# A minibinder against a Paenibacillus CARDB domain-containing protein

Target, a CARDB domain-containing protein from Paenibacillus: MKIKTSAKRVLKSRTMKSKVNTLLKKQVQVKNTTSNVRSTGVLKKNPSTTVAHTEVMNRGSSPVTVTVMVFNWDSNSPVRIGNNTVTIPANTLRFFNTNLTGVDDHYEVVVILPTTSNVIVNHFGTAGNVPQVGNVVLDRDFISIML

Starting minibinder, 94 residues: DDEFTEEEKALIREILRTLKKLARELEKRFGLAAYASEKGRVLLSFANELEEIERFNFDPGSPGSPGSPISNYTPDESLDYIDSKLDELLRLLQ

Computed backbone of the complex, before any changes:
Amino acid sequence: MKIKTSAKRVLKSRTMKSKVNTLLKKQVQVKNTTSNVRSTGVLKKNPSTTVAHTEVMNRGSSPVTVTVMVFNWDSNSPVRIGNNTVTIPANTLRFFNTNLTGVDDHYEVVVILPTTSNVIVNHFGTAGNVPQVGNVVLDRDFISIML
Amino acid sequence: DDEFTEEEKALIREILRTLKKLARELEKRFGLAAYASEKGRVLLSFANELEEIERFNFDPGSPGSPGSPISNYTPDESLDYIDSKLDELLRLLQ
């Protein structure tokens, strides 16, 4: 049994390596998609705000994979300072924190979700875990970006 | 048998590195739309699953991630799953 299992795993590994090499050669095309990219817009950072704290709640029955990005806009062009992808189990809340200490004036949070409902996103710019004026964006107020 | 061999771990890390490279190439070419596309979501989900396997399944006795069936896979189950996901990704990228 162990010898047979070992030989099977070796063959499987060789097959998978061949598949990986094929993937590297593929040219990837992306069909247009809408409504999966949501943004706070560029927020004027409250001087006291030190953390971009974003909460993503999955009230669905299956796991969802979510990406949260944070951009520094102080230069009037986006500089990404946070990029986190997490699979959130059913009926579970996850937090995303990005340090804003290096952001003087402007930041943006972008959340990339599947198109299905039951995922709620709330953003809180915080100081010591306290939400700061002008830096709170609740789920309904996120803007869908068409790409 | 109950553990990945070092060769298998290296392969999984190579696959993960490849998926991350493809994700960066998609983002470079298509911007944030890459993350919202079916191709991008499958790619990133698979990369996340491989990170979970690396984090939780390479070290025997590590606790599994709540709500993730992959975190409790045996090495054989993990390799079968990864192989099937490679096939899915290859079909998607045709």

The site on the target included a helical stretch mixing basic residues (Lys8, Arg9, Lys12, Lys17, Lys19) with nonpolar ones (Met16, Val20, Leu23), a loop running through Val30, and strands bearing Thr65, Met69 and Arg80.

All structures and binding effects described here came from computation, not experiment. Each variant added swaps to the running best binder, and these were kept only if it ranked higher.

## The fourth and third helices

Leu79Asp + Asp83Tyr ranked lower than the starting design. The swaps put a charge in place of a nonpolar side chain on the binder's fourth helix and removed an acid one turn along. Neither design could be placed reliably on the target, so contacts offered no explanation.

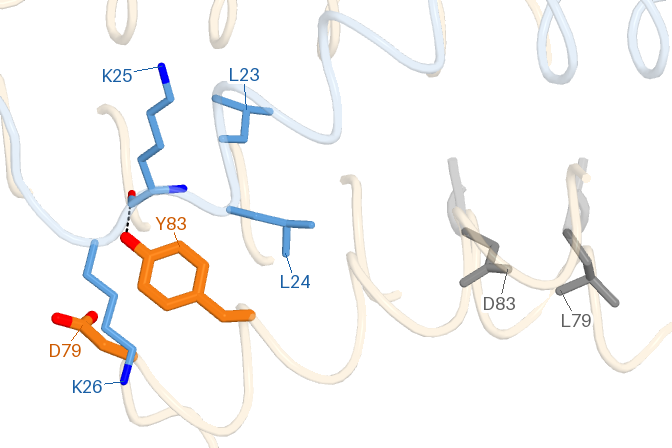
Leu79Asp + Asp83Tyr near target Leu23 to Lys26, with the old binder laid onto the new pose, old side chains gray, new ones orange and target residues blue. Throughout, dashed lines are the polar contacts of just the one model drawn; the text follows the consensus of the predictions, so the two can differ.

With Arg41Gln + Asp76Glu, the modelled interface improved greatly, and this variant became the running best. A defined pose emerged: binder Gln41 hydrogen-bonded to the backbone of target Thr65 and lay against Thr65 and Pro114, while binder Glu76 formed a salt bridge with target Lys8. Shedding a positive charge and lengthening an acid may both have suited this basic target.

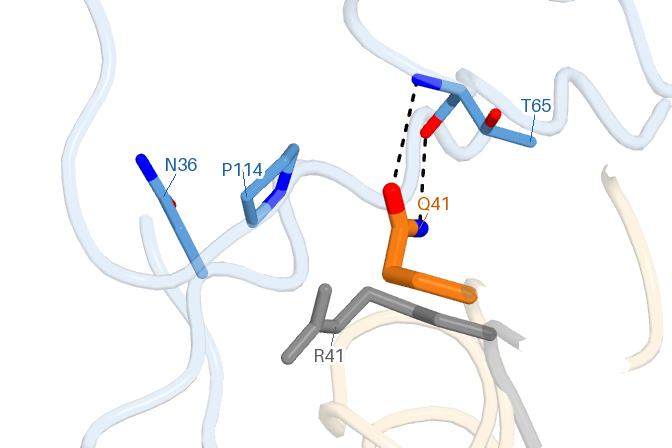
Arg41Gln beside target Asn36, Thr65 and Pro114.

Lys39Gln + Leu43Ile was predicted to stabilize the complex and was carried forward. Like the lysine before it, binder Gln39 rested against target Gln29 and hydrogen-bonded to its backbone. Neither residue at position 43 made lasting contact with the target, so the contacts left the gain unexplained.

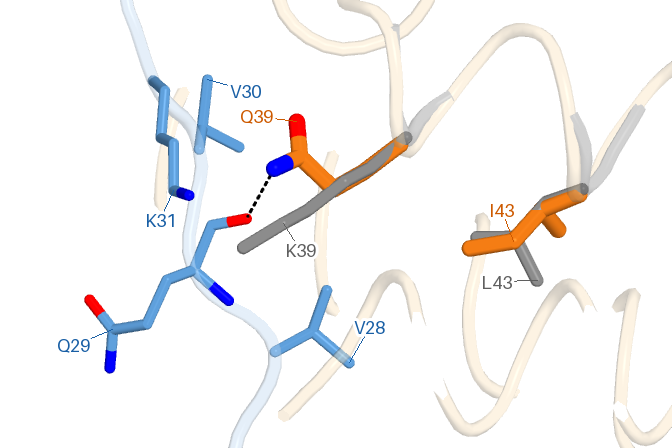
Lys39Gln + Leu43Ile with the target loop from Val28 to Lys31.

## Along the target's basic helix and adjoining loop

Glu14Arg + Ala36Phe + Asp83Asn was expected to reduce affinity sharply. Binder Glu14 had paired with target Lys17, and binder Asp83 with target Lys12 and Lys19; their replacements offered hydrogen bonds but no salt bridges. Binder Phe36 found new packing against target Thr34, Val37, Ile112 and Leu147, but the lost charge pairing may have outweighed it.

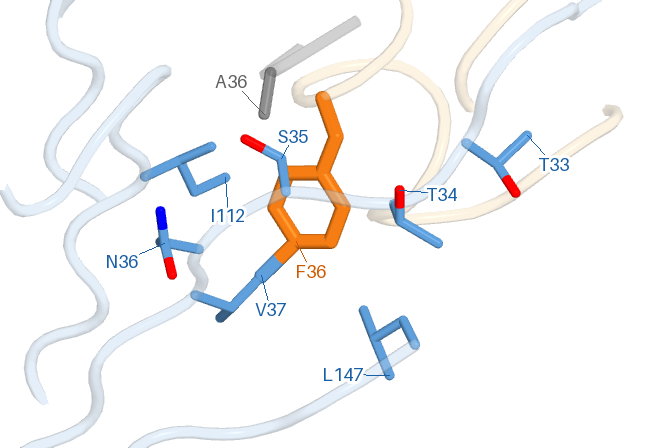
Ala36Phe among target Thr34, Val37, Ile112 and Leu147.

Leu22Pro + Glu76Asp ranked far lower. The shorter acid paired with target Arg9 instead of Lys8. Binder Pro22 contacted target Val28, but proline lacks the amide hydrogen needed within a helix and may have distorted the binder's first one.

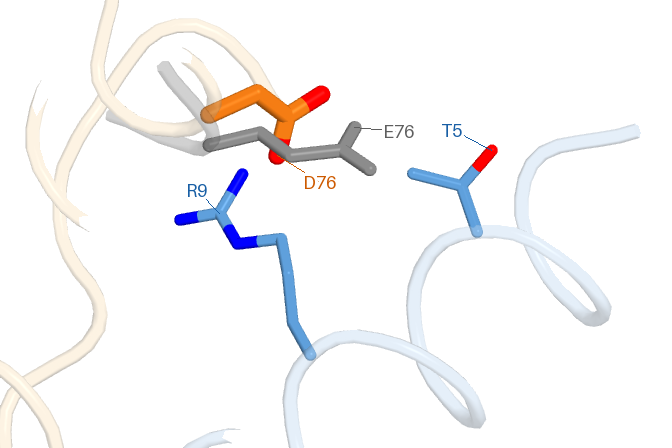
Glu76Asp near target Thr5 and Arg9, with the old binder superimposed on the new pose.

After Phe30Tyr + Gln41Ile, the modelled interface deteriorated. Binder Tyr30 kept the ring's contact with target Val30 and added Gln29. Isoleucine, however, could not reproduce the glutamine's hydrogen bond to target Thr65, and only grazed Ser35. The contacts suggested position 41 as the likelier cause.

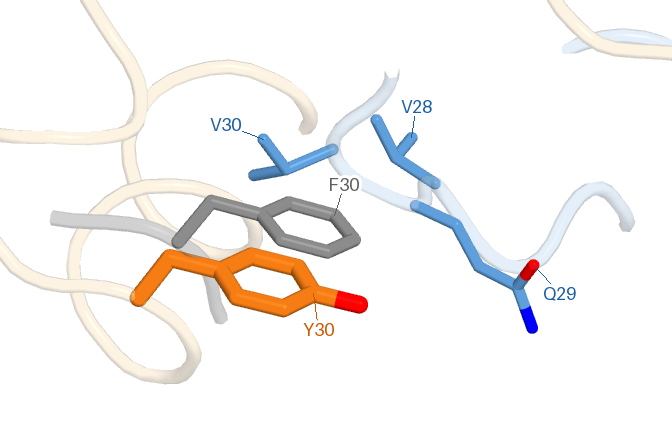
Phe30Tyr beside target Val28, Gln29 and Val30.

Phe4Glu + Leu32Tyr + Leu86Trp was expected to be a much weaker binder. On the binder's second helix, Leu32 had nestled against target Val37, Met69 and Leu147, sharing a backbone hydrogen bond with the last. Tyrosine kept Val37 but otherwise met target Glu108 and Ile145, and the pose shifted. Binder Glu4 reached target Arg9 and binder Trp86 added target Leu23, yet the bulkier residues at 32 and 86 may have unseated the binder.

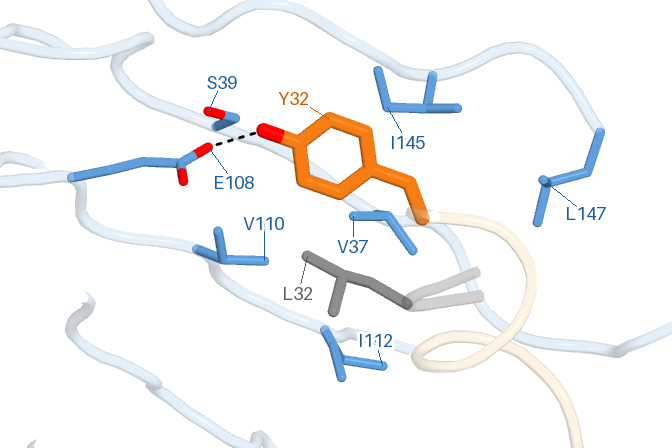
Leu32Tyr among target Val37, Glu108, Ile145 and Leu147.

Ala33Pro + Asp80Lys was predicted to destabilize the complex severely. Proline lost the alanine's backbone hydrogen bond with target Leu147, while lysine replaced a salt bridge to target Lys12 with a like charge. The binder moved, and its Glu27 parted from target Arg80. Either swap could have been responsible.

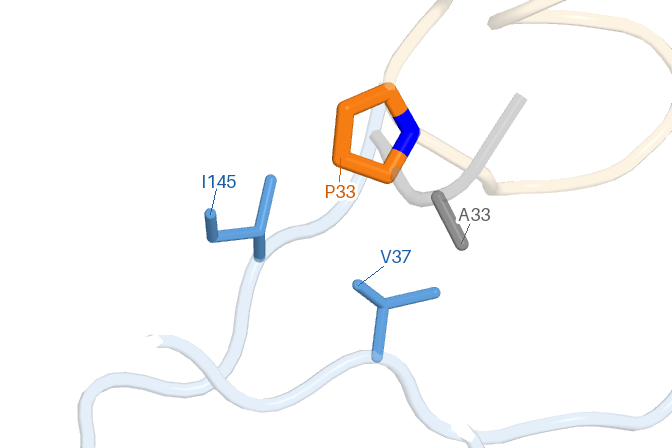
Ala33Pro near target Val37 and Ile145, with the old binder overlaid on the new pose.

The modelled interface deteriorated markedly with Leu11Thr + Asp83Trp. On the binder's first helix, Thr11 still touched target Met16 and Lys17 and hydrogen-bonded to Ser13, though with less nonpolar surface than leucine. Binder Trp83 lay along target Lys12 and Lys19 without balancing their charges, again suggesting that an acid suited this position.

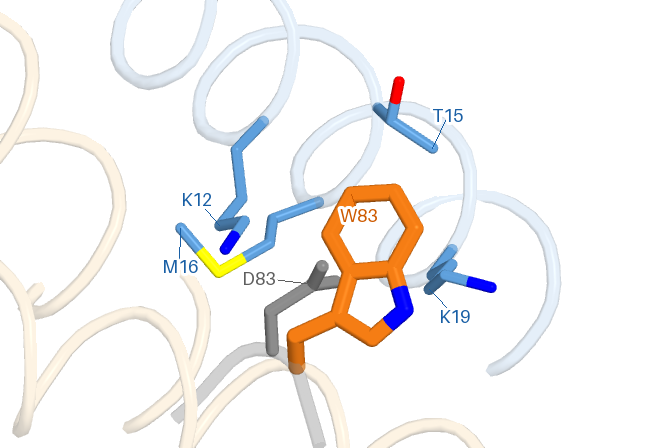
Asp83Trp with target Lys12, Thr15, Met16 and Lys19.

Asp1Tyr + Ser37Leu ranked far lower than the running best. The binder's terminal aspartate had held target Arg9 through a salt bridge and a backbone hydrogen bond, and tyrosine kept neither. However, binder Asp2 took over the salt bridge and binder Leu37 settled against target Val30, so the contacts only partly explained so large a drop.

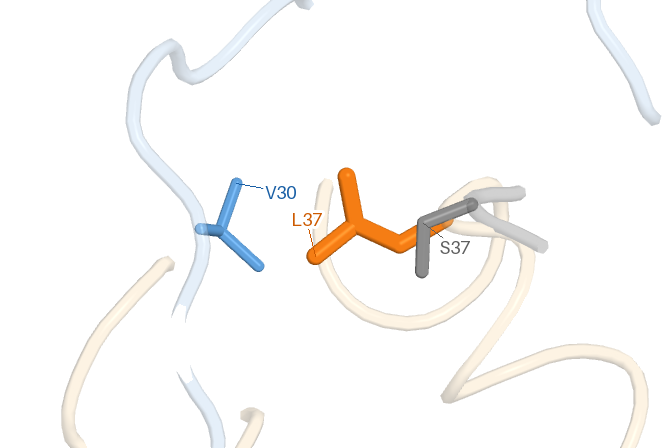
Ser37Leu next to target Val30.

## Between the target's loop and strands

Ala23Phe + Phe30Tyr was expected to enhance affinity and became the running best. Binder Tyr30 again spanned target Gln29 and Val30, whereas position 23 made no steady target contact before or after. Elsewhere, binder Leu22, Leu26 and Tyr35 gained contacts with target Leu23, Gln29 and Asn83, respectively, perhaps reflecting a subtle repacking. Binder Gln41 lost its hold on target Thr65, so that contact appeared dispensable here.

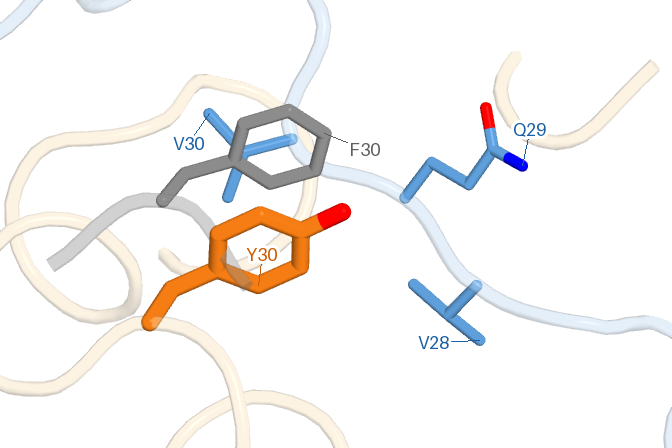
Phe30Tyr and the target loop residues Val28, Gln29 and Val30.

Ala34Leu + Tyr35Trp + Ala36Glu was predicted to destabilize the complex greatly. Binder Leu34, like the alanine, only brushed target Val30. Tryptophan stayed on target Thr67 and Met69 but lost the tyrosine's contact with Ile112 and hydrogen bond to Asn83. Glutamate reached target Val37 and Leu147, giving up the alanine's backbone pairing with Thr34 and Ser35. Larger side chains seemed to fit this stretch poorly.

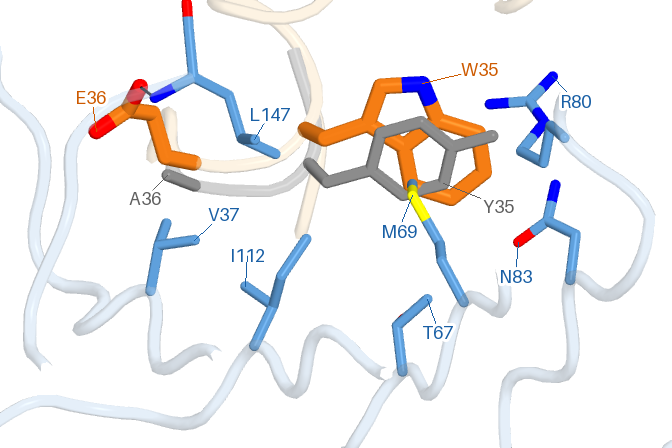
Tyr35Trp + Ala36Glu among target Val37, Thr67, Met69, Asn83 and Leu147.

Leu11His + Ala36Thr gave what was expected to be a far weaker binder. Histidine hydrogen-bonded to the backbone of target Ser13 but abandoned the leucine's packing against Met16 and Lys17. Threonine kept the backbone bond to target Thr34 and lost the one to Ser35. Both reduced nonpolar contact and a branched residue at 36 plausibly contributed.

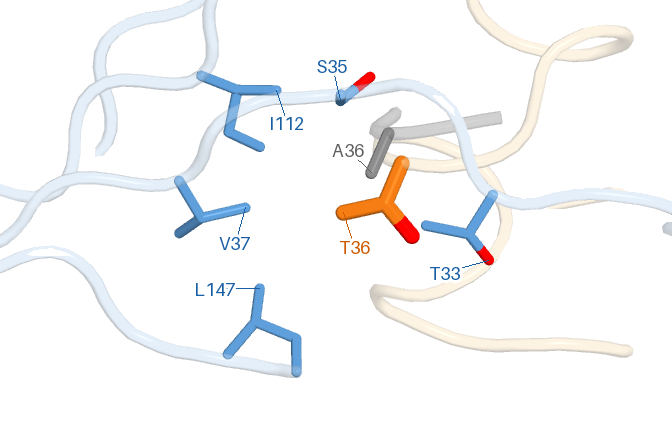
Ala36Thr near target Thr33, Ser35, Val37, Ile112 and Leu147.

## The first helix and its neighbors

Phe4Tyr + Glu27Asp + Asp87Phe ranked higher, and all three swaps were kept. Binder position 4 remained marginal to target Arg9, and the shorter acid at 27 preserved the salt bridge with target Arg80. Binder Phe87 traded a salt bridge with target Lys19 for packing against it. Binder Tyr30 also gained a hydrogen bond to the backbone of target Val30, which may have helped, but no single swap could be credited.

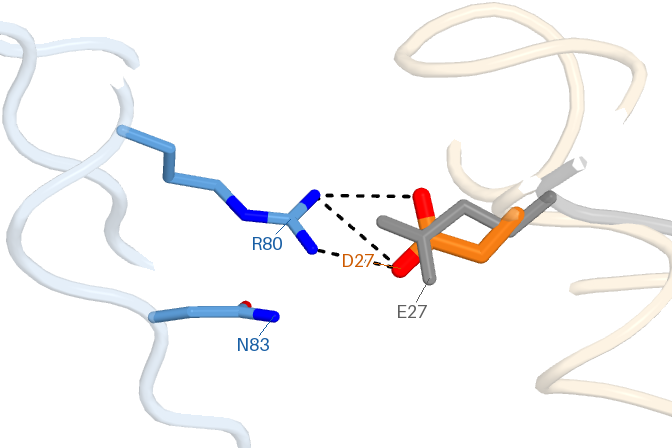
Glu27Asp beside target Arg80 and Asn83.

Tyr30Gln + Ser68Asn + Pro69Ile was expected to reduce affinity. Glutamine maintained the hydrogen bond and packing with target Val30 but missed Gln29. Binder loop positions 68 and 69 lost only faint contacts around target Pro63. The missing aromatic surface was a plausible cause, as was an altered loop shape.

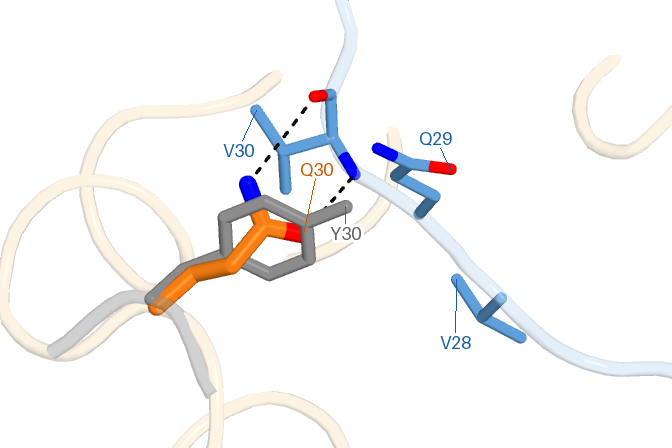
Tyr30Gln with target Val28, Gln29 and Val30.

With Tyr30Asn + Tyr35Phe, the modelled interface deteriorated steeply. Asparagine still touched target Val30 but lost both the hydrogen bond there and the contact with Gln29. Phenylalanine retained the packing across the target strands but, lacking a hydroxyl, could not hydrogen-bond to Asn83. The tyrosines' value may have lain in combining a ring with a polar tip.

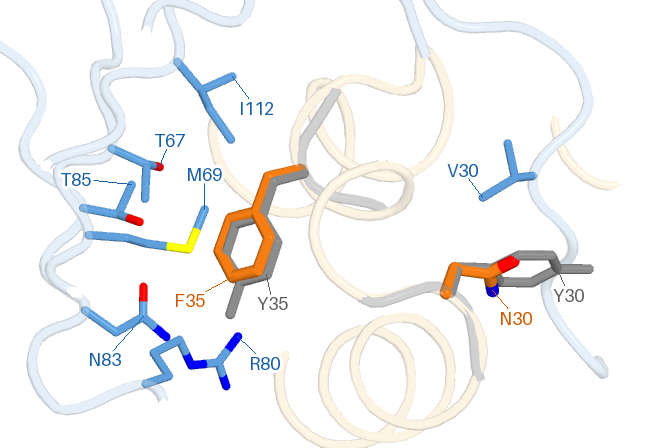
Tyr30Asn + Tyr35Phe among target Val30, Thr67, Met69, Asn83 and Ile112.

Glu14Asp + Leu86Phe was predicted to destabilize the complex. The shortened acid no longer reached target Lys17 and scarcely met Val20. Binder Phe86 exchanged target Met16 for Leu23, and its neighbors Phe87 and Leu90 lost contacts with target Lys19 and Thr22, respectively. Shorter reach and disturbed packing may both have mattered.

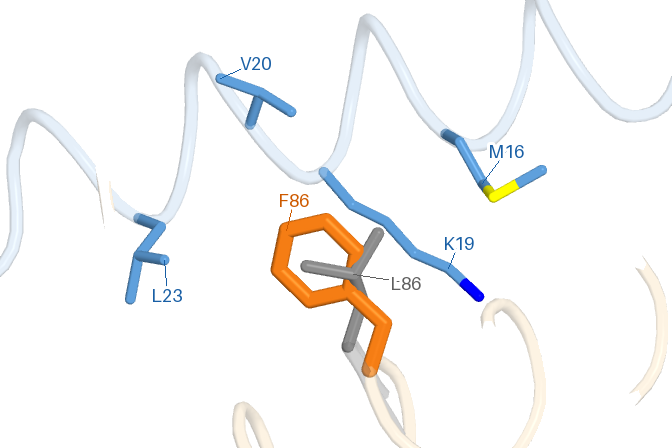
Leu86Phe beside target Met16, Lys19, Val20 and Leu23.

## The interface as a whole

The overall best design carried Phe4Tyr + Ala23Phe + Glu27Asp + Phe30Tyr + Lys39Gln + Arg41Gln + Leu43Ile + Asp76Glu + Asp87Phe. It ranked far higher than the start, and its interface was predicted with confidence.

Its sequence: DDEYTEEEKALIREILRTLKKLFRELDKRYGLAAYASEQGQVILSFANELEEIERFNFDPGSPGSPGSPISNYTPEESLDYIDSKLFELLRLLQ

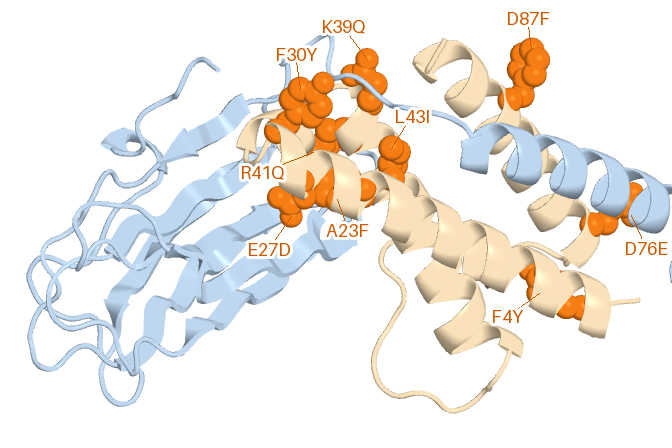
The final complex, with the target pale blue, the binder pale orange and side chains that differ from the start as orange spheres.

Because swaps always came in groups, preferences at single positions remained inferences. Along the target's basic helix, the predictions favored binder acids at 1, 14, 76, 80 and 83, with glutamate's reach at 14 and 76. These flanked binder Leu11, Leu79, Leu86 and Leu90, which together covered target Met16, Val20 and Leu23. Another acid, at 27, faced target Arg80, while 87 accepted an aromatic ring.

Against the target's loop and strands, the predictions favored tyrosines at binder positions 30 and 35 for packing and hydrogen bonding, leucine at 32, and a small alanine at 36 that let the backbones pair. They disfavored variants that put proline into helices, added bulk to the second helix or position 86, made position 11 polar, or removed the acids facing target Arg9, Lys12 and Lys17.